# Fitting a nanobody to a helical site on a YfiR family protein

How can a binder grip a surface that is both oily and charged? This site on a YfiR family protein from Thalassobaculum mixes helices rich in alanine and other nonpolar residues with aspartates, lysines and arginines. Covering nonpolar surface generally helps two proteins associate, but pulling a charge out of water is costly unless it finds a partner.

Target sequence: MALASLLATGAVAHPDDDPKAAAVKAAFVYNFAKFATWPARRFLSPSAPVILCVRGDDLEWRALRPLTEKQIGEHPVEVRVLDADMPVDACHIFFSSEFVSGGSLRDALATASRYAVLMVSDMPGFASLGGHIGLVQDHNRLRFQVNLDSVTRTGVKLSSKLLQLAEIVGPASQ

Starting nanobody (VHH): QVQLQESGGGLVQAGGSLRLSCAASGSLTSIDIVGWYRQAPGKQREFVAISYLGLPNYAGSVKGRFTISRDNAKNTVYLQMNSLEPEDTAVYYCNVDAGFGEYWGQGTQVTVSA

A model of the two together, with the target as the first chain:
Amino acid sequence: MALASLLATGAVAHPDDDPKAAAVKAAFVYNFAKFATWPARRFLSPSAPVILCVRGDDLEWRALRPLTEKQIGEHPVEVRVLDADMPVDACHIFFSSEFVSGGSLRDALATASRYAVLMVSDMPGFASLGGHIGLVQDHNRLRFQVNLDSVTRTGVKLSSKLLQLAEIVGPASQ
Amino acid sequence: QVQLQESGGGLVQAGGSLRLSCAASGSLTSIDIVGWYRQAPGKQREFVAISYLGLPNYAGSVKGRFTISRDNAKNTVYLQMNSLEPEDTAVYYCNVDAGFGEYWGQGTQVTVSA
Repeated sequence: MALASLLATGAVAHPDDDPKAAAVKAAFVYNFAKFATWPARRFLSPSAPVILCVRGDDLEWRALRPLTEKQIGEHPVEVRVLDADMPVDACHIFFSSEFVSGGSLRDALATASRYAVLMVSDMPGFASLGGHIGLVQDHNRLRFQVNLDSVTRTGVKLSSKLLQLAEIVGPASQ
Repeated sequence: QVQLQESGGGLVQAGGSLRLSCAASGSLTSIDIVGWYRQAPGKQREFVAISYLGLPNYAGSVKGRFTISRDNAKNTVYLQMNSLEPEDTAVYYCNVDAGFGEYWGQGTQVTVSA
């Protein structure tokens, strides 16, 4: 009889089916938002949402979506999934795995500087290329790099508590 | 530094229940991610359940039968296992991840007899 095969088919884990890697990224993004301070003009009221935007594949946005149940101070967290061509100017923090170095990254960084948007990606070299916060897999642990000059140009401030845990990287021209 | 000690494993007949506990030596309130993994003989360690930011997620094979929870006041993570099947036989490991450190327990054996 095929009873054991029926129980196993829904449970067969693909190596990428473990949600831990995406959950760790979501926890990091939540903590980045928790330790960031935006210019006051980015909030319509003291209880206006912190808007977390995601552009990426199903796993990233699915892991980030439950953050709508959280708050940062008095700000509820709002998660928005953006199509590839939608602007990020309403976002407080933006995560994407889909940056390509060059034009699209430059356009995103220009928008981030204008609207005080914190940019986060796990794209290789993201922070070194001028991105704000890059997630880096270091053996079996996730770590992060901060390009402090790029962040400073946005007007977003990162807590010294967060920066103590970061690898600080230099300007993209170096 | 967090040290983890699992308990609650044992032998149970199919259809039975067990509750695994994982006692942590440090405070769990600073830990965003807690989880359970298992390893059957001759197989790779596989995901069972995770709770991050207070939100649970389960492997498909255990969804509806297993429940992860934690009690931060007692620094303990739990796995309630109902409707156990012989295929659930494995060593079960507690895992916590504080973002800056990942910690594993030593494991507790669960054996489900037909």

All structures here are computed, and every effect on binding is judged from a prediction model's rating of the interface, not measured. Numbering runs sequentially along each chain rather than by an antibody scheme. Each mutant is built on and compared with the working design, the best sequence so far.

## N57W

What happens when an asparagine in the binder's CDR2 loop becomes tryptophan?

Result: The mutant is a better predicted binder, and N57W enters the working design. The asparagine rests against target P19 alone, while tryptophan also reaches L59, R62 and A63. Its broad ring probably helps by covering more of the helical surface. Elsewhere, binder G99 gains a hydrogen bond between its backbone and that of target L142.

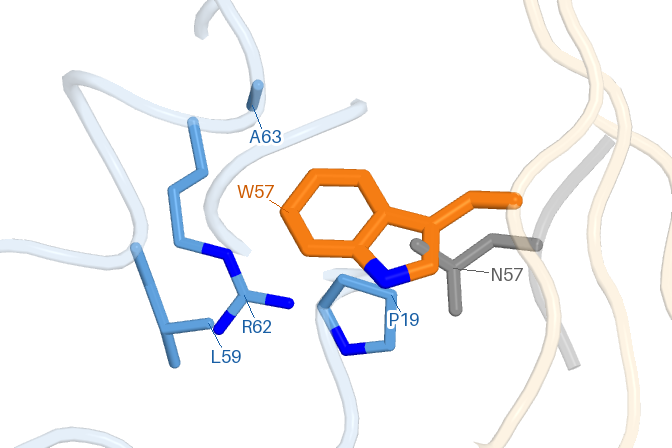
N57W beside target P19, L59, R62 and A63, with the old side chain gray, the new one orange and target residues blue. In every panel, a dashed line is a polar contact in that particular model; the description keeps to bonds found in a majority of the models.

## S30D

Does it matter if a CDR1 serine gives way to negatively charged aspartate?

Result: Predicted affinity is far lower, so serine stays. Neither residue has a steady target contact, leaving no direct explanation. The pose shifts, however: binder Y52 gains contact with target A26, but binder D32 loses its hydrogen bond to target N31, and binder Y37 and L53 lose their packing against target D18 and Y30, respectively.

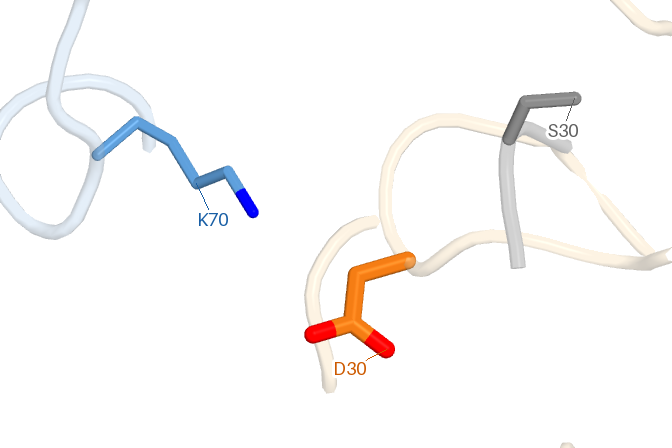
S30D with target K70, the old binder laid onto the new pose.

## Y52N/A59M/G99P

How does the binder fare with asparagine and methionine in CDR2 and proline in CDR3?

Result: These swaps are computed to be highly unfavorable and are dropped. In the working design, Y52 lies against target A23 and A63 and hydrogen-bonds to the A63 backbone, while binder A59 grazes target P15 and D16. The mutant cannot be placed reliably. Losing the ring could be responsible, as could proline disturbing the backbone bond to target L142.

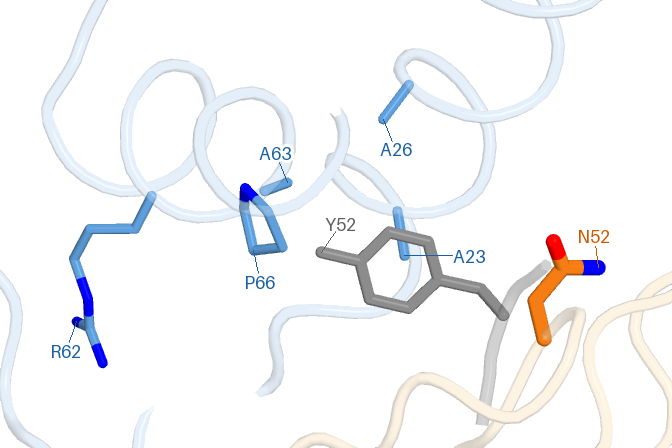
Y52N laid onto the earlier pose, near target A23, A26, R62, A63 and P66.

## Y52D/L53Y

What if CDR2 takes an aspartate at 52 and carries its tyrosine at 53 instead?

Result: This is a much poorer predicted binder, and neither swap is kept. No trustworthy pose emerges. Both original residues are well engaged: Y52 as before, and L53 against target A27 and Y30, its backbone hydrogen-bonded to target K70. A charge may sit badly among the target's alanines, but the two effects cannot be separated.

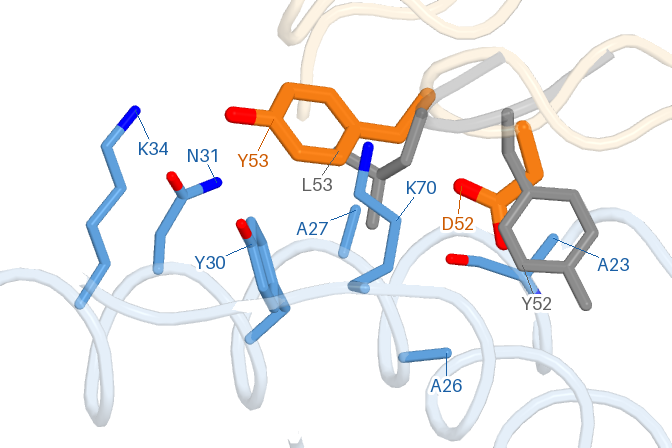
Y52D/L53Y laid onto the earlier pose, with target residues including A23, A27, Y30 and K70.

## I33F/N95Y/G99T

Suppose CDR1 and CDR3 each gain an aromatic ring, and a glycine becomes threonine. What follows?

Result: The combination is predicted to impair binding severely and is discarded. Binder I33 normally nestles against target K20, A23 and V24, and binder N95 hydrogen-bonds to K20. With the mutant's placement uncertain, crowding by the rings is only a guess, and threonine might also upset the backbone bond to target L142.

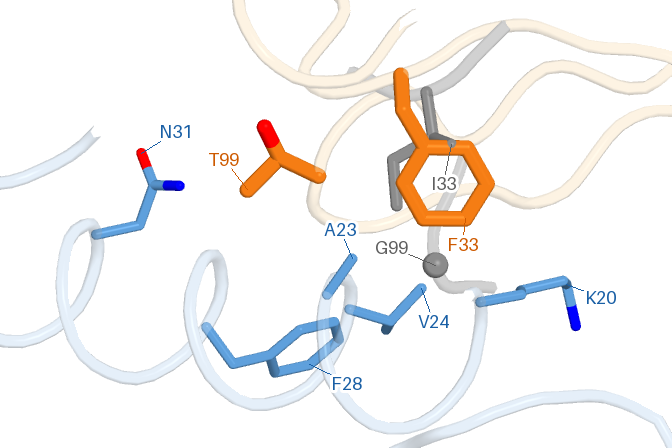
I33F and G99T with target K20, A23, V24, F28 and N31.

## I50E/G99Q/G101Q

What comes of a glutamate in CDR2 and glutamines in place of two CDR3 glycines?

Result: Predicted affinity is lower, and the working design stands. Binder I50 touches target P19, whereas E50 lies against K20. Binder Q99 gives up the bond to target L142 and only brushes N31, K34, F35 and L165, while binder Q101 has no steady partner. In the shifted pose, binder L53 and F100 gain packing, but Y37 and F47 lose hold of target D18, which may outweigh those gains.

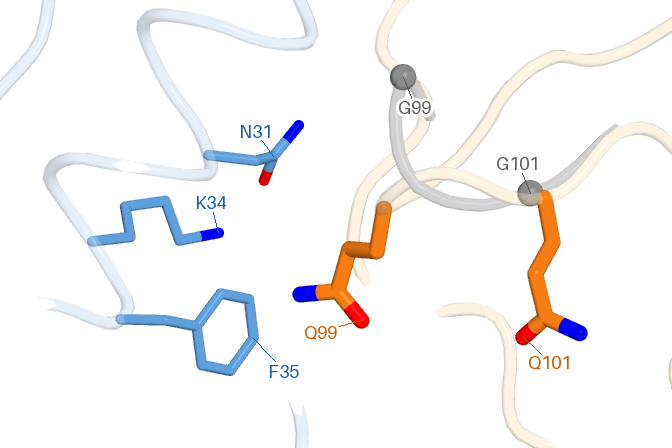
G99Q and G101Q with target N31, K34 and F35, the old binder laid onto the new pose.

## Y58L/G99V

How do two aliphatic residues, leucine in CDR2 and valine in CDR3, affect the prediction?

Result: The pair is computed to be unfavorable and is left behind. Binder position 58 loses a faint contact with target P15. Binder V99 meets target A27 and F28, and its backbone bonds to R141 instead of L142. Meanwhile, packing is lost between binder L53 and target A27, and between binder Y37 and target D18. New contacts seem to come at the expense of established ones.

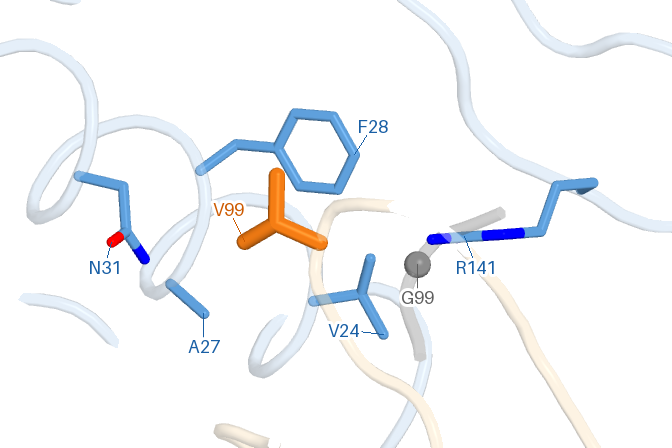
G99V among target V24, A27, F28, N31 and R141.

## D32E/I33T/Y58V

What about a longer acid and a threonine in CDR1, together with valine in CDR2?

Result: Predicted affinity is higher, and all three swaps join the working design. Binder E32 loses aspartate's hydrogen bond to target N31, and binder V58 no longer skims target P15. The smaller T33 keeps target A23 and V24 but releases K20. Elsewhere, binder I31 settles against target F28 and N31, and binder S61 hydrogen-bonds to target D16. The benefit may therefore be indirect, and no single swap can claim it.

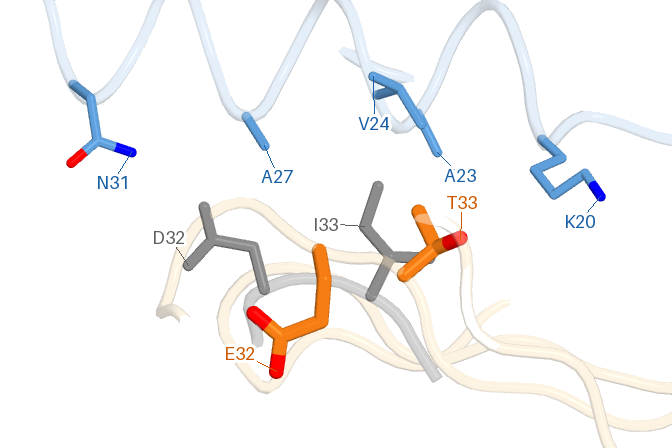
D32E and I33T with target K20, A23, V24, A27 and N31.

## N95D/D97V/A98S

What if CDR3's aspartate moves from 97 to 95, with valine and serine at 97 and 98?

Result: The mutant is a far poorer predicted binder and is set aside. Binder D95 turns a hydrogen bond with target K20 into a salt bridge, but V97 forfeits the existing bridge to that lysine and scarcely reaches target V24. The pose shifts, bringing binder E32 to target A27 and N31 while binder I31 loses its packing. Removing D97 is a plausible cause, though it is never tested alone.

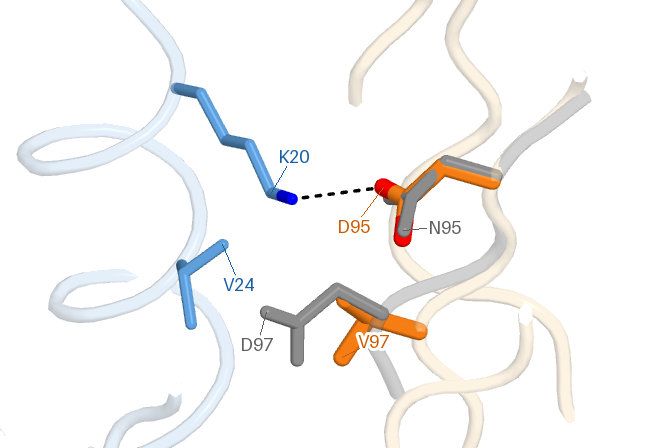
N95D and D97V with target K20 and V24, the old binder laid onto the new pose.

## Y52M/F100S/G101D

How does methionine in CDR2 combine with serine and aspartate in CDR3?

Result: The swaps are predicted to impair binding greatly, and none is retained. The mutant has no dependable pose. Binder F100 and G101 make only glancing contact around target R141, whereas Y52 is closely engaged with target A23 and A63. Methionine cannot supply tyrosine's hydrogen bond, although the CDR3 swaps could matter as much.

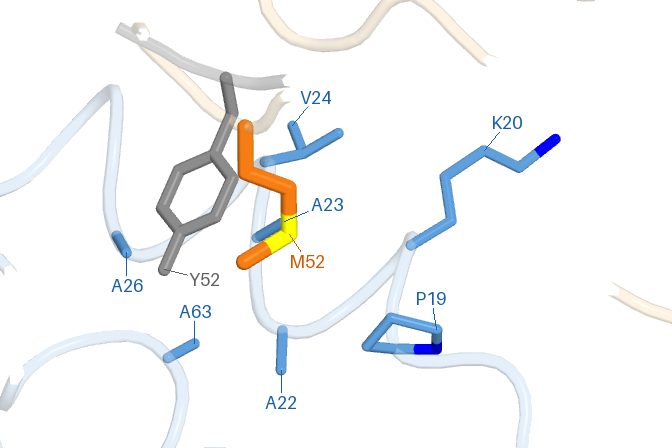
Y52M laid onto the earlier pose, with target residues including P19, A23, V24 and A63.

## L55F/N95D

What does phenylalanine in CDR2 do alongside aspartate at 95, this time with D97 intact?

Result: This pair is predicted to improve binding and is carried forward. Binder F55 keeps leucine's contacts with target P66, L67 and E69 and adds K70. Binder D95 again replaces a hydrogen bond to target K20 with a salt bridge. Either could help, and the earlier N95D mutant probably suffers from its accompanying swaps.

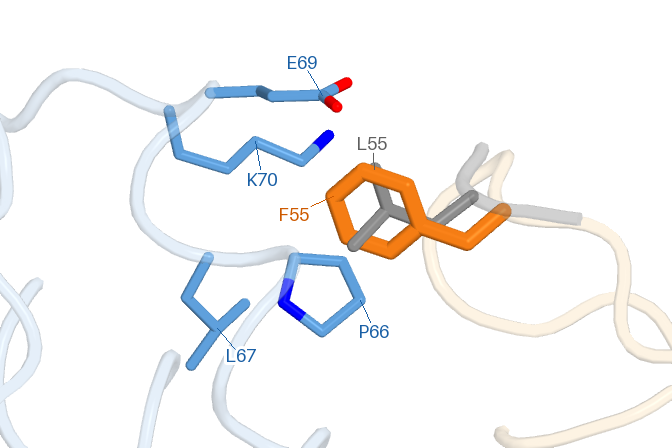
L55F against target P66, L67, E69 and K70.

## T33Y

What happens when the threonine at CDR1 position 33 becomes tyrosine?

Result: Predicted affinity is much lower, so T33 remains. Threonine fits against target A23 and V24, but the tyrosine mutant cannot be positioned with confidence. Together with the earlier mutant containing I33F, this suggests too little room for a ring so close to the helix.

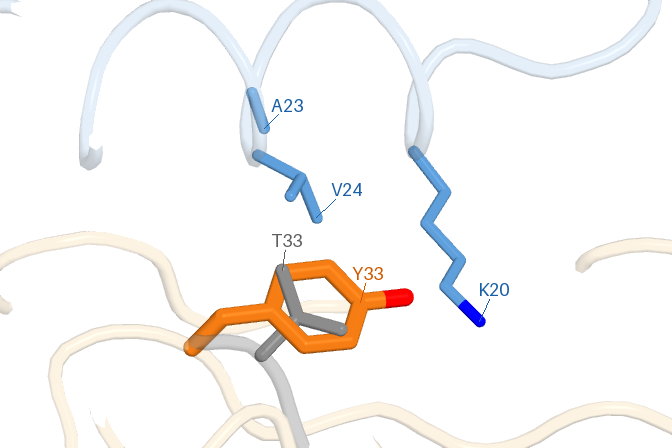
T33Y beside target K20, A23 and V24.

## L53G

How does CDR2 respond to glycine in place of leucine?

Result: The swap is computed to be strongly unfavorable and is rejected. Glycine removes the side chain that meets target A27 and Y30, and no reliable pose is found. Its backbone could in principle still bond to target K70, so lost nonpolar packing or a looser loop is the likelier cause.

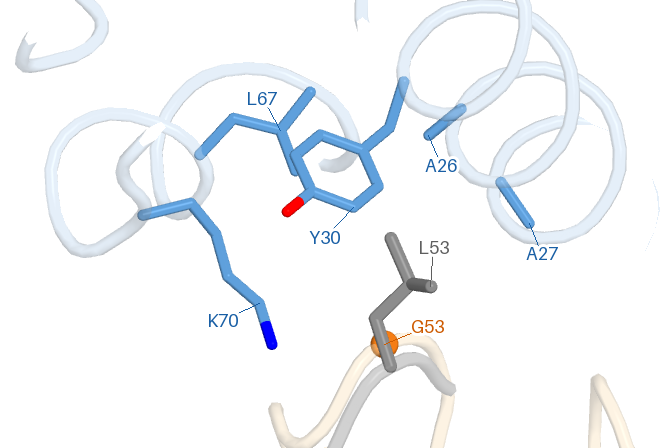
L53G laid onto the earlier pose, near target A26, A27, Y30, L67 and K70.

## G101R

What is the effect of exchanging a CDR3 glycine for arginine?

Result: The mutant is a much poorer predicted binder, and glycine is kept. G101 only brushes target N140 and R141, and the mutant's pose is uncertain, so contacts explain little. Arginine might repel R141. However, every replacement tried here belongs to a poorer mutant, whatever its charge, hinting that the loop needs glycine's small size or flexibility.

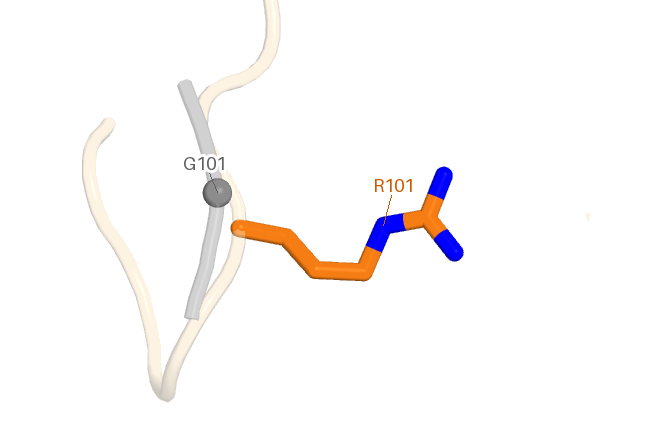
G101R laid onto the earlier pose, with no target residue close enough to draw.

## F55W

How does tryptophan compare with phenylalanine at CDR2 position 55?

Result: It is predicted to impair binding sharply, so F55 stays. Phenylalanine spans target P66, L67, E69 and K70, but tryptophan holds only P66. Binder Y37 gains contact with target K20, yet binder G60 and S61 lose their hydrogen bonds to target P15 and D16. The larger ring apparently cannot settle where leucine and phenylalanine do.

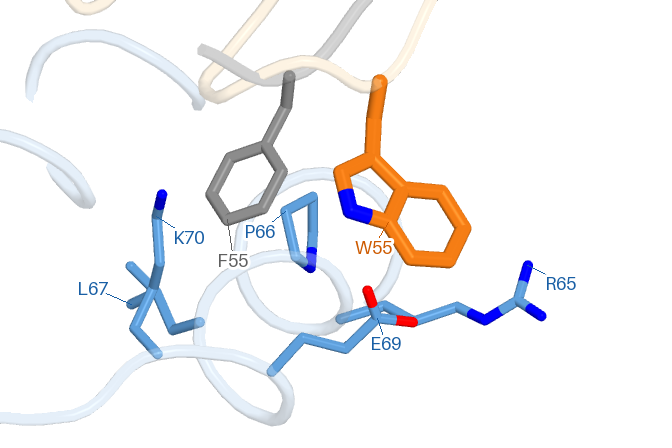
F55W with target R65, P66, L67, E69 and K70.

## G101V/E102S

What if valine and serine replace a neighboring glycine and glutamate in CDR3?

Result: Predicted affinity is far lower, and the working design is unchanged. The salt bridge from binder E102 to target K20 disappears, and neither new residue engages the target steadily. The shifted pose adds some contacts but separates binder T33 from target A23, and binder L53 from target A27 and Y30. Both the lost charge and the lost glycine may contribute.

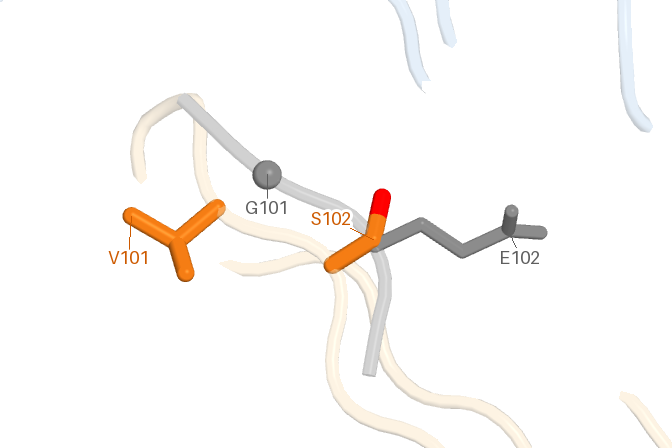
G101V/E102S, the old binder laid onto the new pose, with no target residue close enough to draw.

## N57W/D32E/I33T/Y58V/L55F/N95D together

The best design overall carries these six swaps. It is a far better predicted binder than the starting nanobody, and its interface is modelled with confidence.

Final sequence: QVQLQESGGGLVQAGGSLRLSCAASGSLTSIETVGWYRQAPGKQREFVAISYLGFPWVAGSVKGRFTISRDNAKNTVYLQMNSLEPEDTAVYYCDVDAGFGEYWGQGTQVTVSA

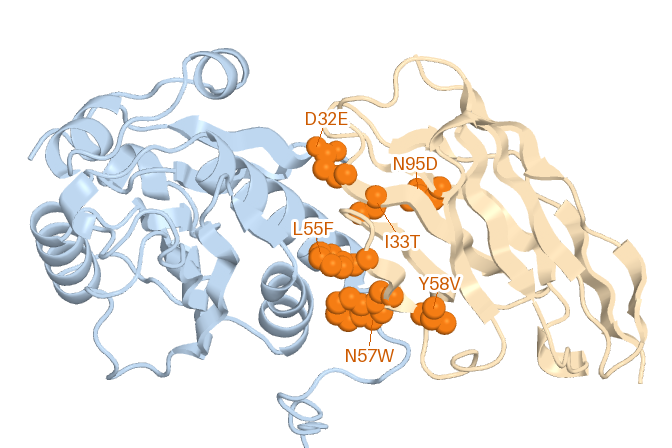
The final complex, target pale blue and binder pale orange, with side chains that differ from the start as orange spheres.

## What this target wants from a binder

The predictions favor a CDR2 that covers the target's helices with well-fitted nonpolar and aromatic side chains: Y52 against target A23 and A63, L53 against A27 and Y30, F55 along P66, L67, E69 and K70, and W57 across P19, L59, R62 and A63. In CDR1, a compact residue at 33 suits target A23 and V24.

Around this patch, they favor polar partners. Binder D95 and E102 form salt bridges with target K20, and D97 seems worth keeping, although its bridge is not evident in the final model. The framework contributes too, with binder Y37 and F47 at target D18, and binder G60 and S61 hydrogen-bonding to the target's P15–D16 loop.

The single swaps argue against aspartate at binder position 30, tyrosine at 33, glycine at 53, tryptophan at 55 and arginine at 101. Replacing Y52, G99 or E102 also looks risky, though that evidence comes only from combined swaps. Size has to be judged position by position, since the same tryptophan is computed to be favorable at 57 and strongly unfavorable at 55.